Researcher: The target is a winged helix-turn-helix transcriptional regulator from Actinomycetes, possibly one domain of it. Target sequence: MVVKSREREKKTDRVFFALSDATRRDIVTQTLDRERSVSELGRLYPISLTAVQKHVEVLVDARLVSKHRSGREQLVRGEIEQLRRAHQLLDGLEALWRARLERFEDVLSETTRRESE
The binder is a 69-residue minibinder. Starting sequence: ESLFERRMRRLFRYGLRLYGVDGKDFDKEALNQEFVRKIEAVFARGDLSEDELAHETVRALIDLIKRVQ

Co-folded model of the target and the binder:
Amino acid sequence: MVVKSREREKKTDRVFFALSDATRRDIVTQTLDRERSVSELGRLYPISLTAVQKHVEVLVDARLVSKHRSGREQLVRGEIEQLRRAHQLLDGLEALWRARLERFEDVLSETTRRESE
Amino acid sequence: ESLFERRMRRLFRYGLRLYGVDGKDFDKEALNQEFVRKIEAVFARGDLSEDELAHETVRALIDLIKRVQ
Repeated sequence: MVVKSREREKKTDRVFFALSDATRRDIVTQTLDRERSVSELGRLYPISLTAVQKHVEVLVDARLVSKHRSGREQLVRGEIEQLRRAHQLLDGLEALWRARLERFEDVLSETTRRESE
Repeated sequence: ESLFERRMRRLFRYGLRLYGVDGKDFDKEALNQEFVRKIEAVFARGDLSEDELAHETVRALIDLIKRVQ
């Protein structure tokens, strides 16, 4: 599989993938008002600590949270500026969805004709 | 309800109105939840352009709307 190498599309893909999971969306929310340790996050969700750690890594990769060491703990902080940018990306995508949905009657008619062959 | 889910619900309701099925008798909340899960799966695929994401998202919604037309 050939992955596009354009940095903008890679960054956008990471954000959308990160937001595809309800637990990851909640982790961002829970870390906006204050930092929380990975251990603390592990106690908030009915999944293994290893699964929480994997979610945090996906969020770090998307830059929606950051992680730093404090003593023996890894502290996670939601990144408000990156979350705002993610919301802007979603606004643009929603505009595309609405535009396509509004014109879909024409596309649907063409698609139905082609698929019924 | 997250901002993501609020956005999906907004689009879902818009689609129902646009296709004239918002007044029909069916479990709208169940269908909305199914829509959200379909969009989560689309977002989870990776390697999709914004244009491809929009295409897949709209097709998923239309497929659900056709079930109640």
Which part of the target does it face?

Modeller: A helical surface. The target's F16, L90, L93, W97 and L101 give it a greasy centre, with charged residues around it: R25, R98 and R100 are positive, D91, E94 and E102 negative. The binder covers it with three helices. Binding was never measured here; both the structures and the effects we discuss come from a structure prediction model.

Researcher: Then every replacement is in the binder, and the starting design is the first reference. Take R59K, on helix 3, where R59 has no steady contact with the target. Does the R59K variant retain less predicted affinity than the reference?

Modeller: No, it is predicted to retain the same. K59 finds no steady target contact either. Both side chains are positively charged, so little probably changes at a position off the interface. The reference stays.

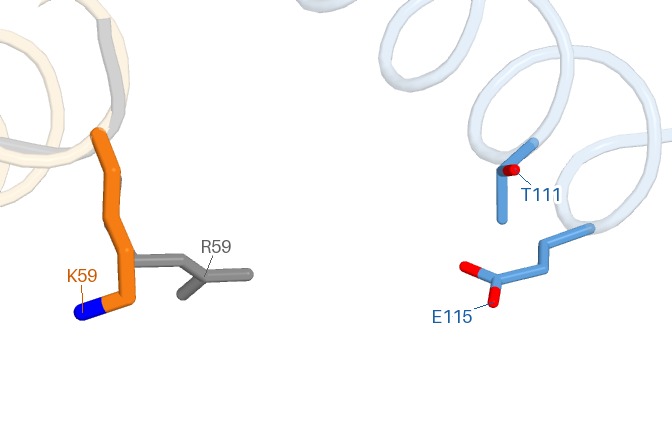
Close-up of R59K, with the old side chain in gray, the new one in orange and the target's T111 and E115 in blue. Here and below, any dashes link polar atoms that lie close in one sampled model; some don't hold up in repeat predictions, and the text doesn't count them.

Researcher: Next, F43D+T57S. F43, on helix 2, lies against the target's F16, S20, L90, L93 and W97; T57, on helix 3, touches W97. Label the design as gain, loss or neutral for predicted binding.

Modeller: Loss, and a large one by the prediction. The model gives no trustworthy placement, so no new contacts can be read. A negative charge among greasy target residues is a likely cause, but this pair can't separate D43 from S57. The reference is unchanged.

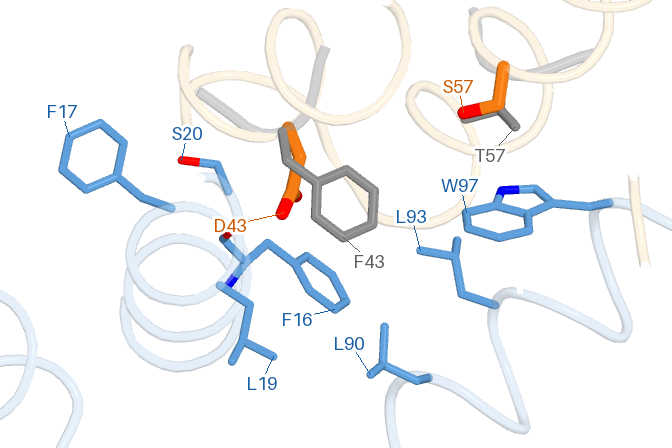
Close-up of F43D+T57S, laid onto the earlier design's pose, with the target's F16, L90, L93 and W97 among the residues drawn.

Researcher: L18W, on helix 1. L18 rests on the target's L101 and E102. Does this replacement tend to improve or spoil predicted binding?

Modeller: It seems to do neither. W18 keeps E102 but loses L101, and nearby the binder's Y14 gives up its hydrogen bond to E102. Those losses would suggest a weaker design, so the contacts don't explain the predicted tie. The reference stays.

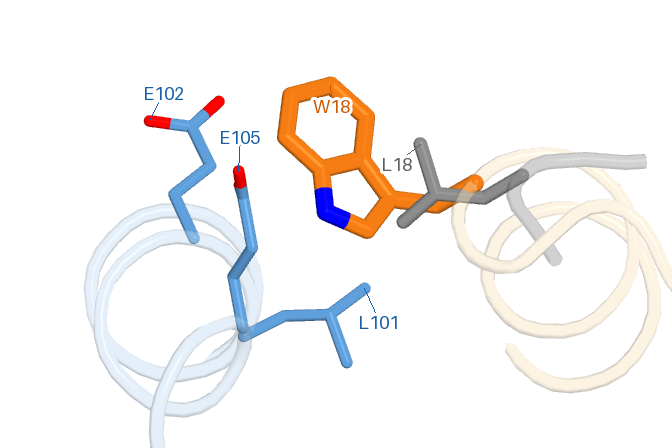
Close-up of L18W, with the target's L101, E102 and E105.

Researcher: F4Y, also on helix 1, where F4 lies against the target's R25. Does the variant retain less predicted affinity than the reference?

Modeller: Yes, it is predicted to retain less, a plain drop. Y4 still meets R25, but elsewhere the binder's F43 loses the target's L90 and A44 loses F17. The added hydroxyl may suit this spot poorly, though the contacts at position 4 itself don't show why. We keep the reference.

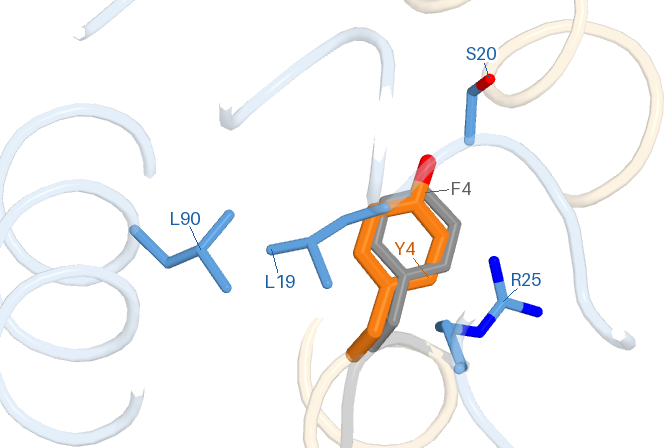
Close-up of F4Y, with the target's L19, S20, R25 and L90.

Researcher: E5D+M8H, both on helix 1. E5 forms a salt bridge with the target's R25, and M8 sits on W97. Gain, loss or neutral?

Modeller: Loss, predicted to be large. Yet D5 keeps the salt bridge and H8 still touches W97. What disappears is Y14's contact with the target's E102 and L53's with L93. Histidine is more polar than methionine, which may suit W97 less, but the two replacements came together and neither can be blamed alone. The reference holds.

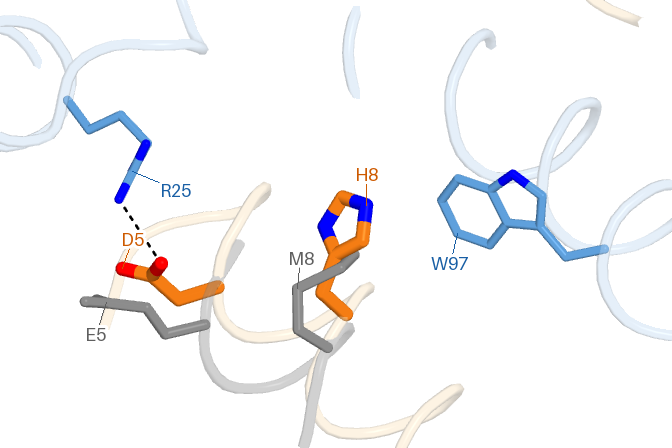
Close-up of E5D+M8H, with the target's R25 and W97.

Researcher: F43V, by itself this time. F43 still touches the target's F16, S20, L90, L93 and W97. Does it tend to improve or spoil predicted binding?

Modeller: It tends to spoil it, badly, according to the prediction. No reliable pose emerges, so V43's contacts are unknown. Valine is greasy too, so the likely shortfall is size: it is much smaller than phenylalanine and has no ring. The reference is unchanged.

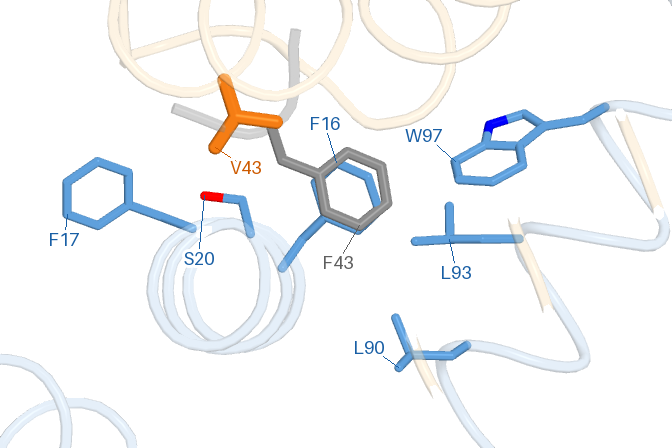
Close-up of F43V, with the target's F16, F17, S20, L90, L93 and W97.

Researcher: Back to position 59 with R59Y. R59 has no steady target contact. Does this variant retain less predicted affinity than the reference?

Modeller: No, the prediction again has it level. Y59 only grazes the target's F104. With lysine and tyrosine both tolerated, the position probably lies too far out to matter much. The reference remains the starting design.

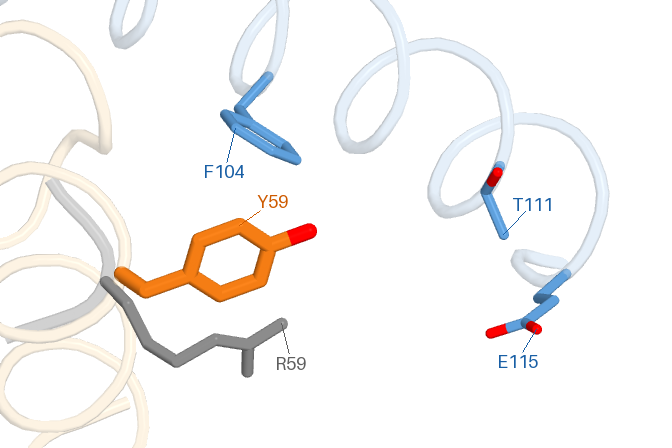
Close-up of R59Y, with the target's F104, T111 and E115.

Researcher: F4A+R10L, on helix 1. F4 covers the target's R25. R10 pairs with E94 but also sits near R98, a like charge. Gain, loss or neutral?

Modeller: Loss, again a large one by prediction, with no dependable placement to read contacts from. A4 gives up the aromatic bulk, and L10 can't pair with the acidic E94. Either could contribute; the pair doesn't say which. The reference stays.

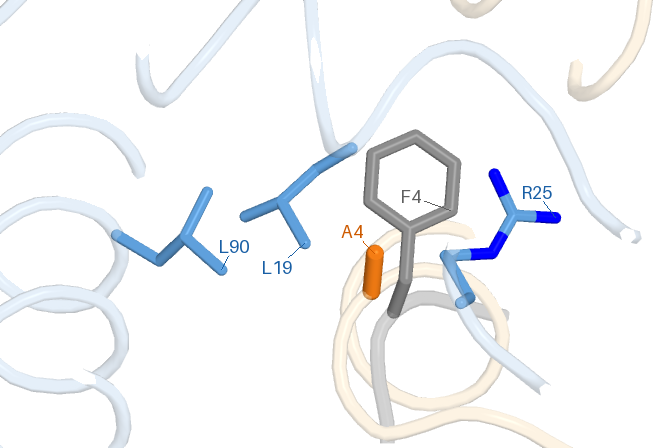
Close-up of F4A from the F4A+R10L design, laid onto the earlier design's pose, with the target's L19, R25 and L90.

Researcher: T57V, on helix 3, where T57 touches the target's W97. Does it tend to improve or spoil predicted binding?

Modeller: It tends to improve it, by a plain margin in the prediction. V57 stays on W97, and valine lacks threonine's polar hydroxyl, which probably suits that large aromatic surface better. Elsewhere, the binder's R7 gains a hydrogen bond to the target's H87, D51's backbone gains one to R100, and L53 trades L93 for W97. The reference now carries T57V.

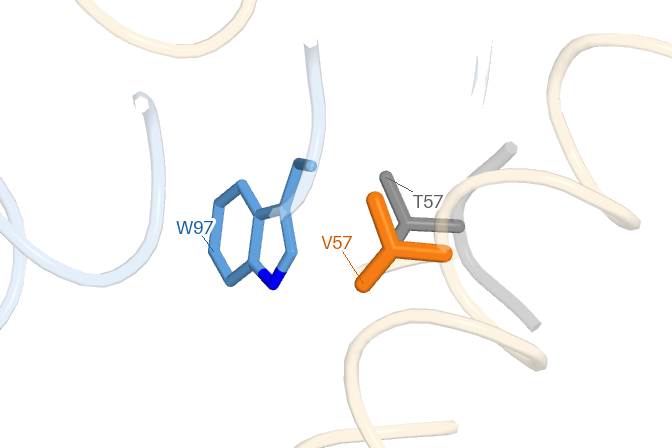
Close-up of T57V, with the target's W97.

Researcher: On that new reference, E5L+F43V. E5 forms its salt bridge with the target's R25, and F43 touches F16, S20, L90 and W97. Does the design retain less predicted affinity than the reference?

Modeller: Yes, far less, as predicted, and no believable pose comes with it. F43V was already very costly alone in the earlier reference, so it may account for much of this. L5 also can't pair with R25, but its own share stays unknown. The T57V design remains the reference.

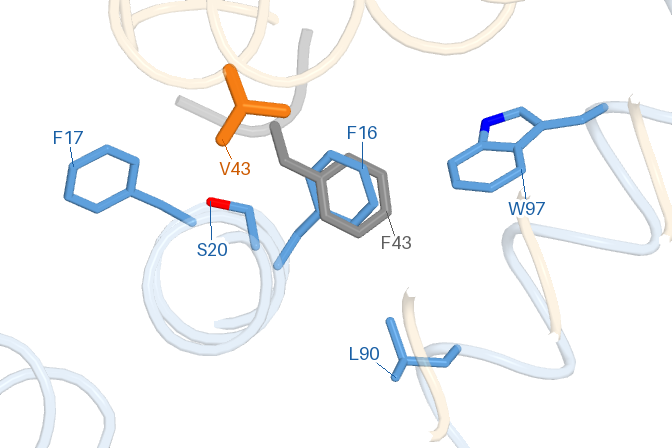
Close-up of F43V from the E5L+F43V design, with the target's F16, F17, S20, L90 and W97.

Researcher: Y14L, on helix 1. Y14 lies on the target's R98 and L101 and hydrogen-bonds to E102. Gain, loss or neutral?

Modeller: Loss, and the predicted drop is large. L14 keeps both R98 and L101, but it has no polar group to bond to E102, which is the likely reason. R7's hydrogen bond to the target's H87 goes as well, as does L18's contact with E102. The reference is unchanged.

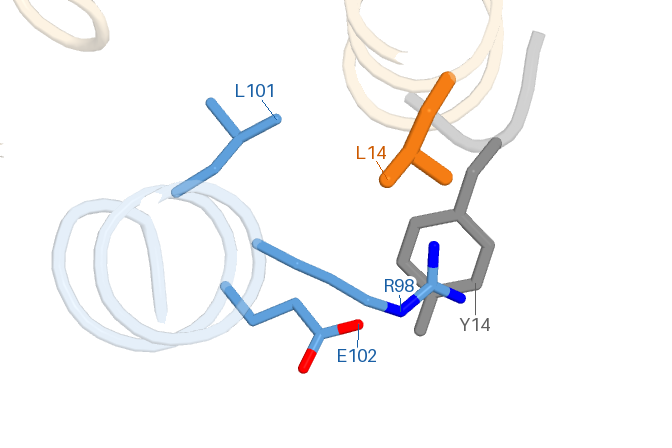
Close-up of Y14L, with the target's R98, L101 and E102.

Researcher: Another helix 1 tyrosine: Y19F. Y19 touches the target's L101, E105 and L108, and its side chain hydrogen-bonds to the backbone of E105. Does this tend to improve or spoil predicted binding?

Modeller: Seems to do neither in the prediction. F19 can't make that hydrogen bond, and it rests on F104 and E105 instead. The hydroxyl therefore looks dispensable here, perhaps because the ring still finds a surface to cover. No change to the reference.

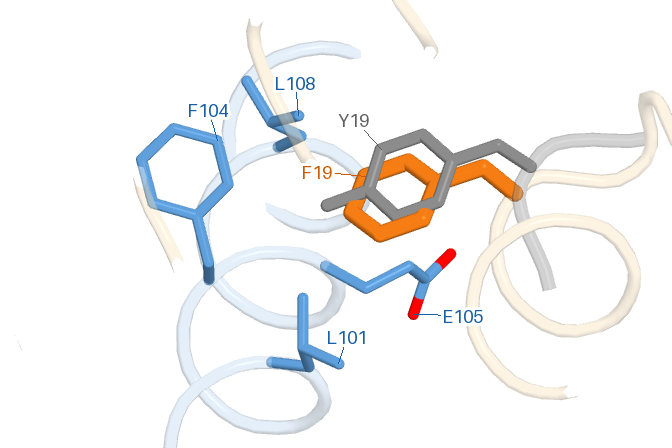
Close-up of Y19F, with the target's L101, F104, E105 and L108.

Researcher: L53D, on helix 3. L53 sits against the target's F16 and W97. Does the variant retain less predicted affinity than the reference?

Modeller: Yes, it is predicted to retain far less. The model can't place it convincingly, so D53 has no contacts to report. A charged side chain facing two aromatic residues is the probable problem. The T57V design still leads.

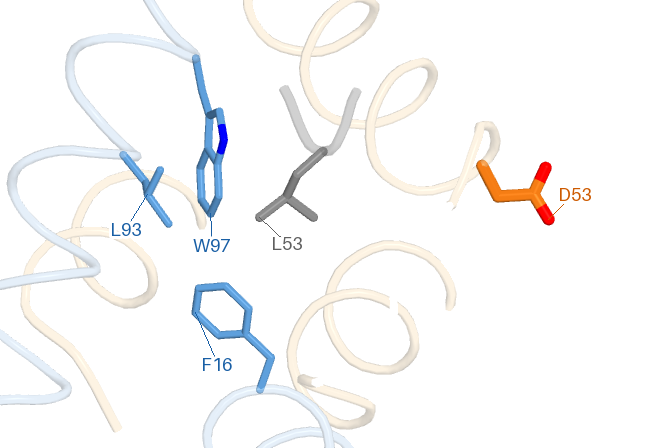
Close-up of L53D, laid onto the earlier design's pose, with the target's F16, L93 and W97.

Researcher: E40N, on helix 2. E40 touches the target's S20 and forms a salt bridge with R25. Gain, loss or neutral?

Modeller: Loss, a large one in the prediction, again without a pose to trust. Asparagine is polar but uncharged, so it can't replace the salt bridge to R25; that is the likely reason. The reference stays.

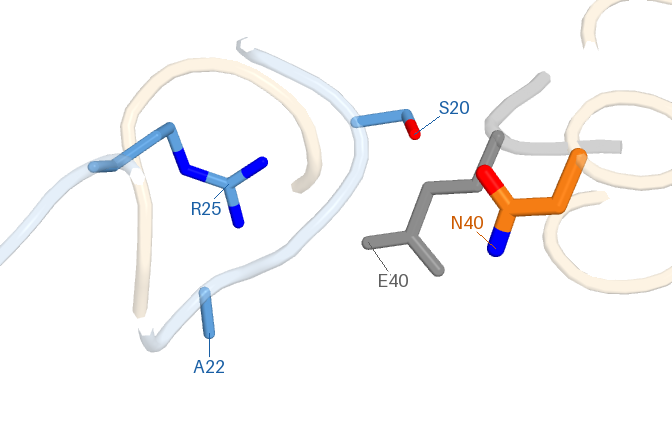
Close-up of E40N, with the target's S20, A22 and R25.

Researcher: A44I+D51S. A44, on helix 2, touches the target's F17. D51, on helix 3, has a salt bridge with R100 and a backbone hydrogen bond to it. Does the pair tend to improve or spoil predicted binding?

Modeller: It tends to spoil it, heavily, by the prediction, and the new contacts can't be read with any certainty. S51 lacks the charge to pair with R100, and I44 is bulkier than alanine. Either might hurt; nothing here separates them. We stay with the reference.

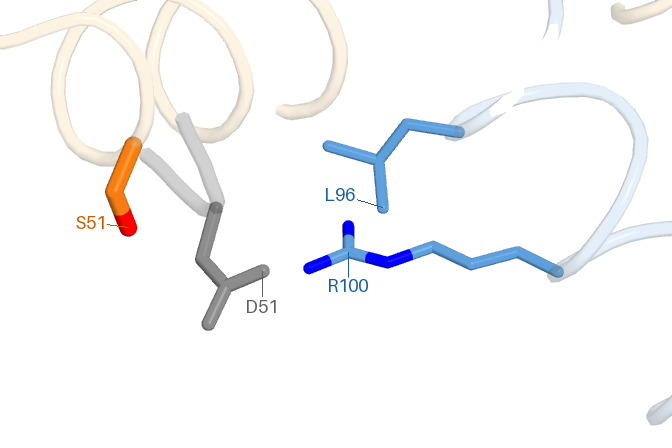
Close-up of D51S from the A44I+D51S design, with the target's L96 and R100.

Researcher: L3F, near the start of helix 1. L3 touches the target's H87. Does the variant retain less predicted affinity than the reference?

Modeller: No, it is predicted to hold more, a plain gain. F3 reaches the target's L19 and L83 as well as H87, and the larger aromatic side chain probably covers more greasy surface. Nearby, the binder's S2 gains a hydrogen bond to R25, and L53 picks up L93. The reference now carries T57V and L3F.

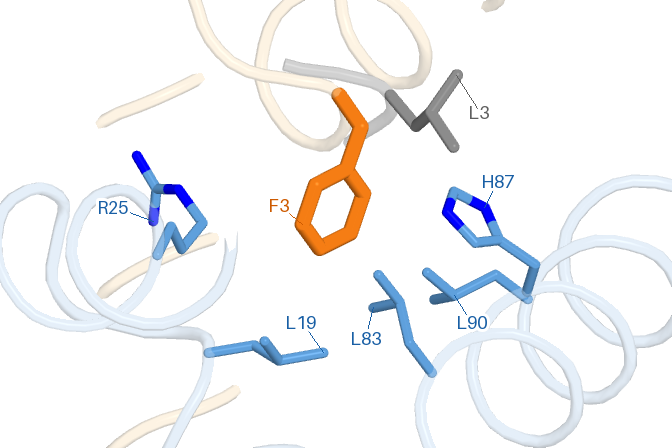
Close-up of L3F, with the target's L19, R25, L83, H87 and L90.

Researcher: On top of those, M8L+H55D. M8, on helix 1, sits on the target's W97; H55, on helix 3, just brushes R100. Gain, loss or neutral?

Modeller: Gain, a plain one in the prediction. L8 stays on W97, while D55 forms a salt bridge with R100. That new charge pairing is a plausible contributor, but the two replacements arrived together, so the credit can't be divided. It comes despite R7 losing its salt bridge with the target's E94. The reference now carries L3F, M8L, H55D and T57V.

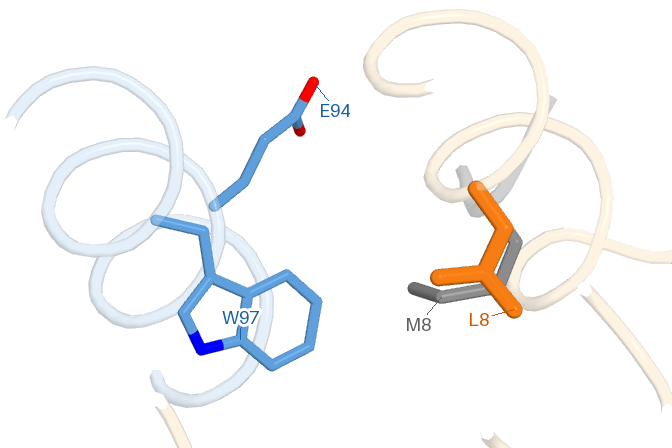
Close-up of M8L from the M8L+H55D design, with the target's E94 and W97.

Researcher: E40T, then. E40 still touches the target's S20 and forms the salt bridge with R25. Does it tend to improve or spoil predicted binding?

Modeller: It tends to spoil it, and the predicted loss is large. T40 keeps no steady target contact. Around it, F4 moves from the target's R25 to L90, and S2 loses its hydrogen bond to R25. As with asparagine, an uncharged side chain can't pair with R25, the likely reason for both losses. The reference stands.

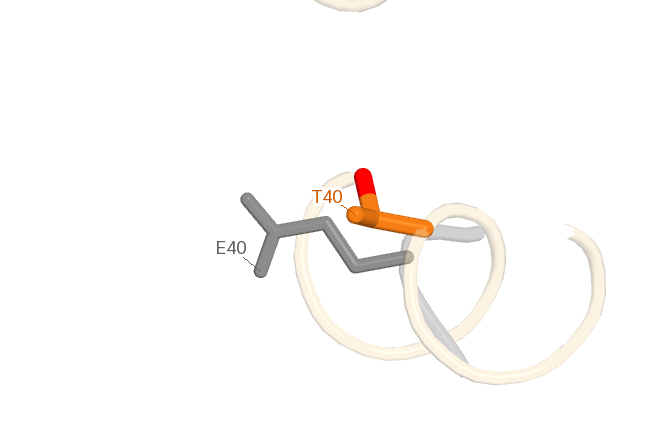
Close-up of E40T, with the old binder laid onto the new pose; no target residue is close enough to be drawn.

Researcher: F43Y. F43 lies on the target's F16, S20, L90 and W97. Does this variant retain less predicted affinity than the reference?

Modeller: Yes, far less, as predicted. Y43 gains a hydrogen bond to the target's D13 and keeps F16, but loses S20, L90 and W97. One polar contact probably doesn't repay that lost greasy contact. The reference is unchanged.

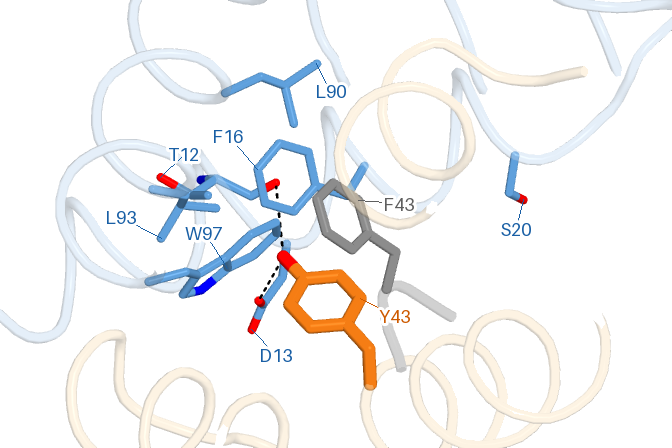
Close-up of F43Y, with the target's D13, F16, S20, L90 and W97 among the residues drawn.

Researcher: Which design ends up best?

Modeller: The one carrying L3F, M8L, H55D and T57V, predicted to be far better than the start. Final sequence: ESFFERRLRRLFRYGLRLYGVDGKDFDKEALNQEFVRKIEAVFARGDLSEDELADEVVRALIDLIKRVQ

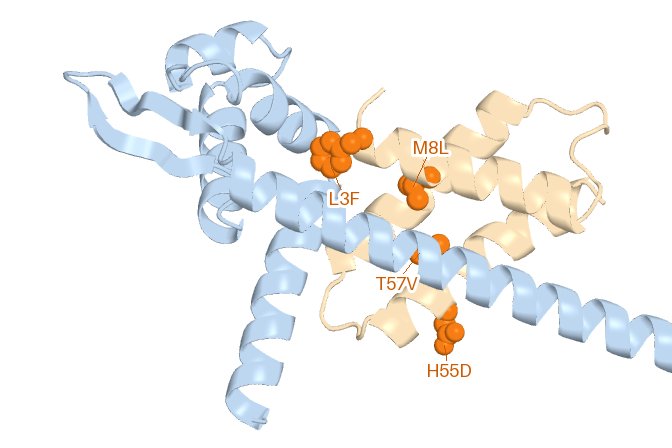
The whole final complex, target in pale blue and binder in pale orange, with the side chains that differ from the start as orange spheres.

Researcher: What, then, does this target want from a binder?

Modeller: The predictions favor a greasy core with well-placed charges around it. Position 43 wants phenylalanine, set among the target's F16, S20, L90 and W97: valine and tyrosine each cost a great deal alone. Position 53 wants leucine, and aspartate there is to be avoided. Valine suits position 57, against W97, and phenylalanine suits position 3, near L19, L83 and H87.

Researcher: And the polar positions?

Modeller: Position 40 wants glutamate for the target's R25, since neither asparagine nor threonine substitutes for it. Position 14 wants tyrosine, which both covers R98 and hydrogen-bonds to E102. Position 4 favors phenylalanine over tyrosine. L8 and D55 look favorable together, with D55 facing R100, but their separate shares are unknown.

Researcher: Where is there freedom, and where doubt?

Modeller: Position 59 accepts lysine or tyrosine, position 18 accepts tryptophan and position 19 accepts phenylalanine, all with no predicted change. E5, R10, A44 and D51 were replaced only in pairs, so keeping them is the cautious choice rather than a proven need. Above all, the predictions advise against shrinking or adding polarity to the side chain at 43, putting charge at 53, or removing it at 40.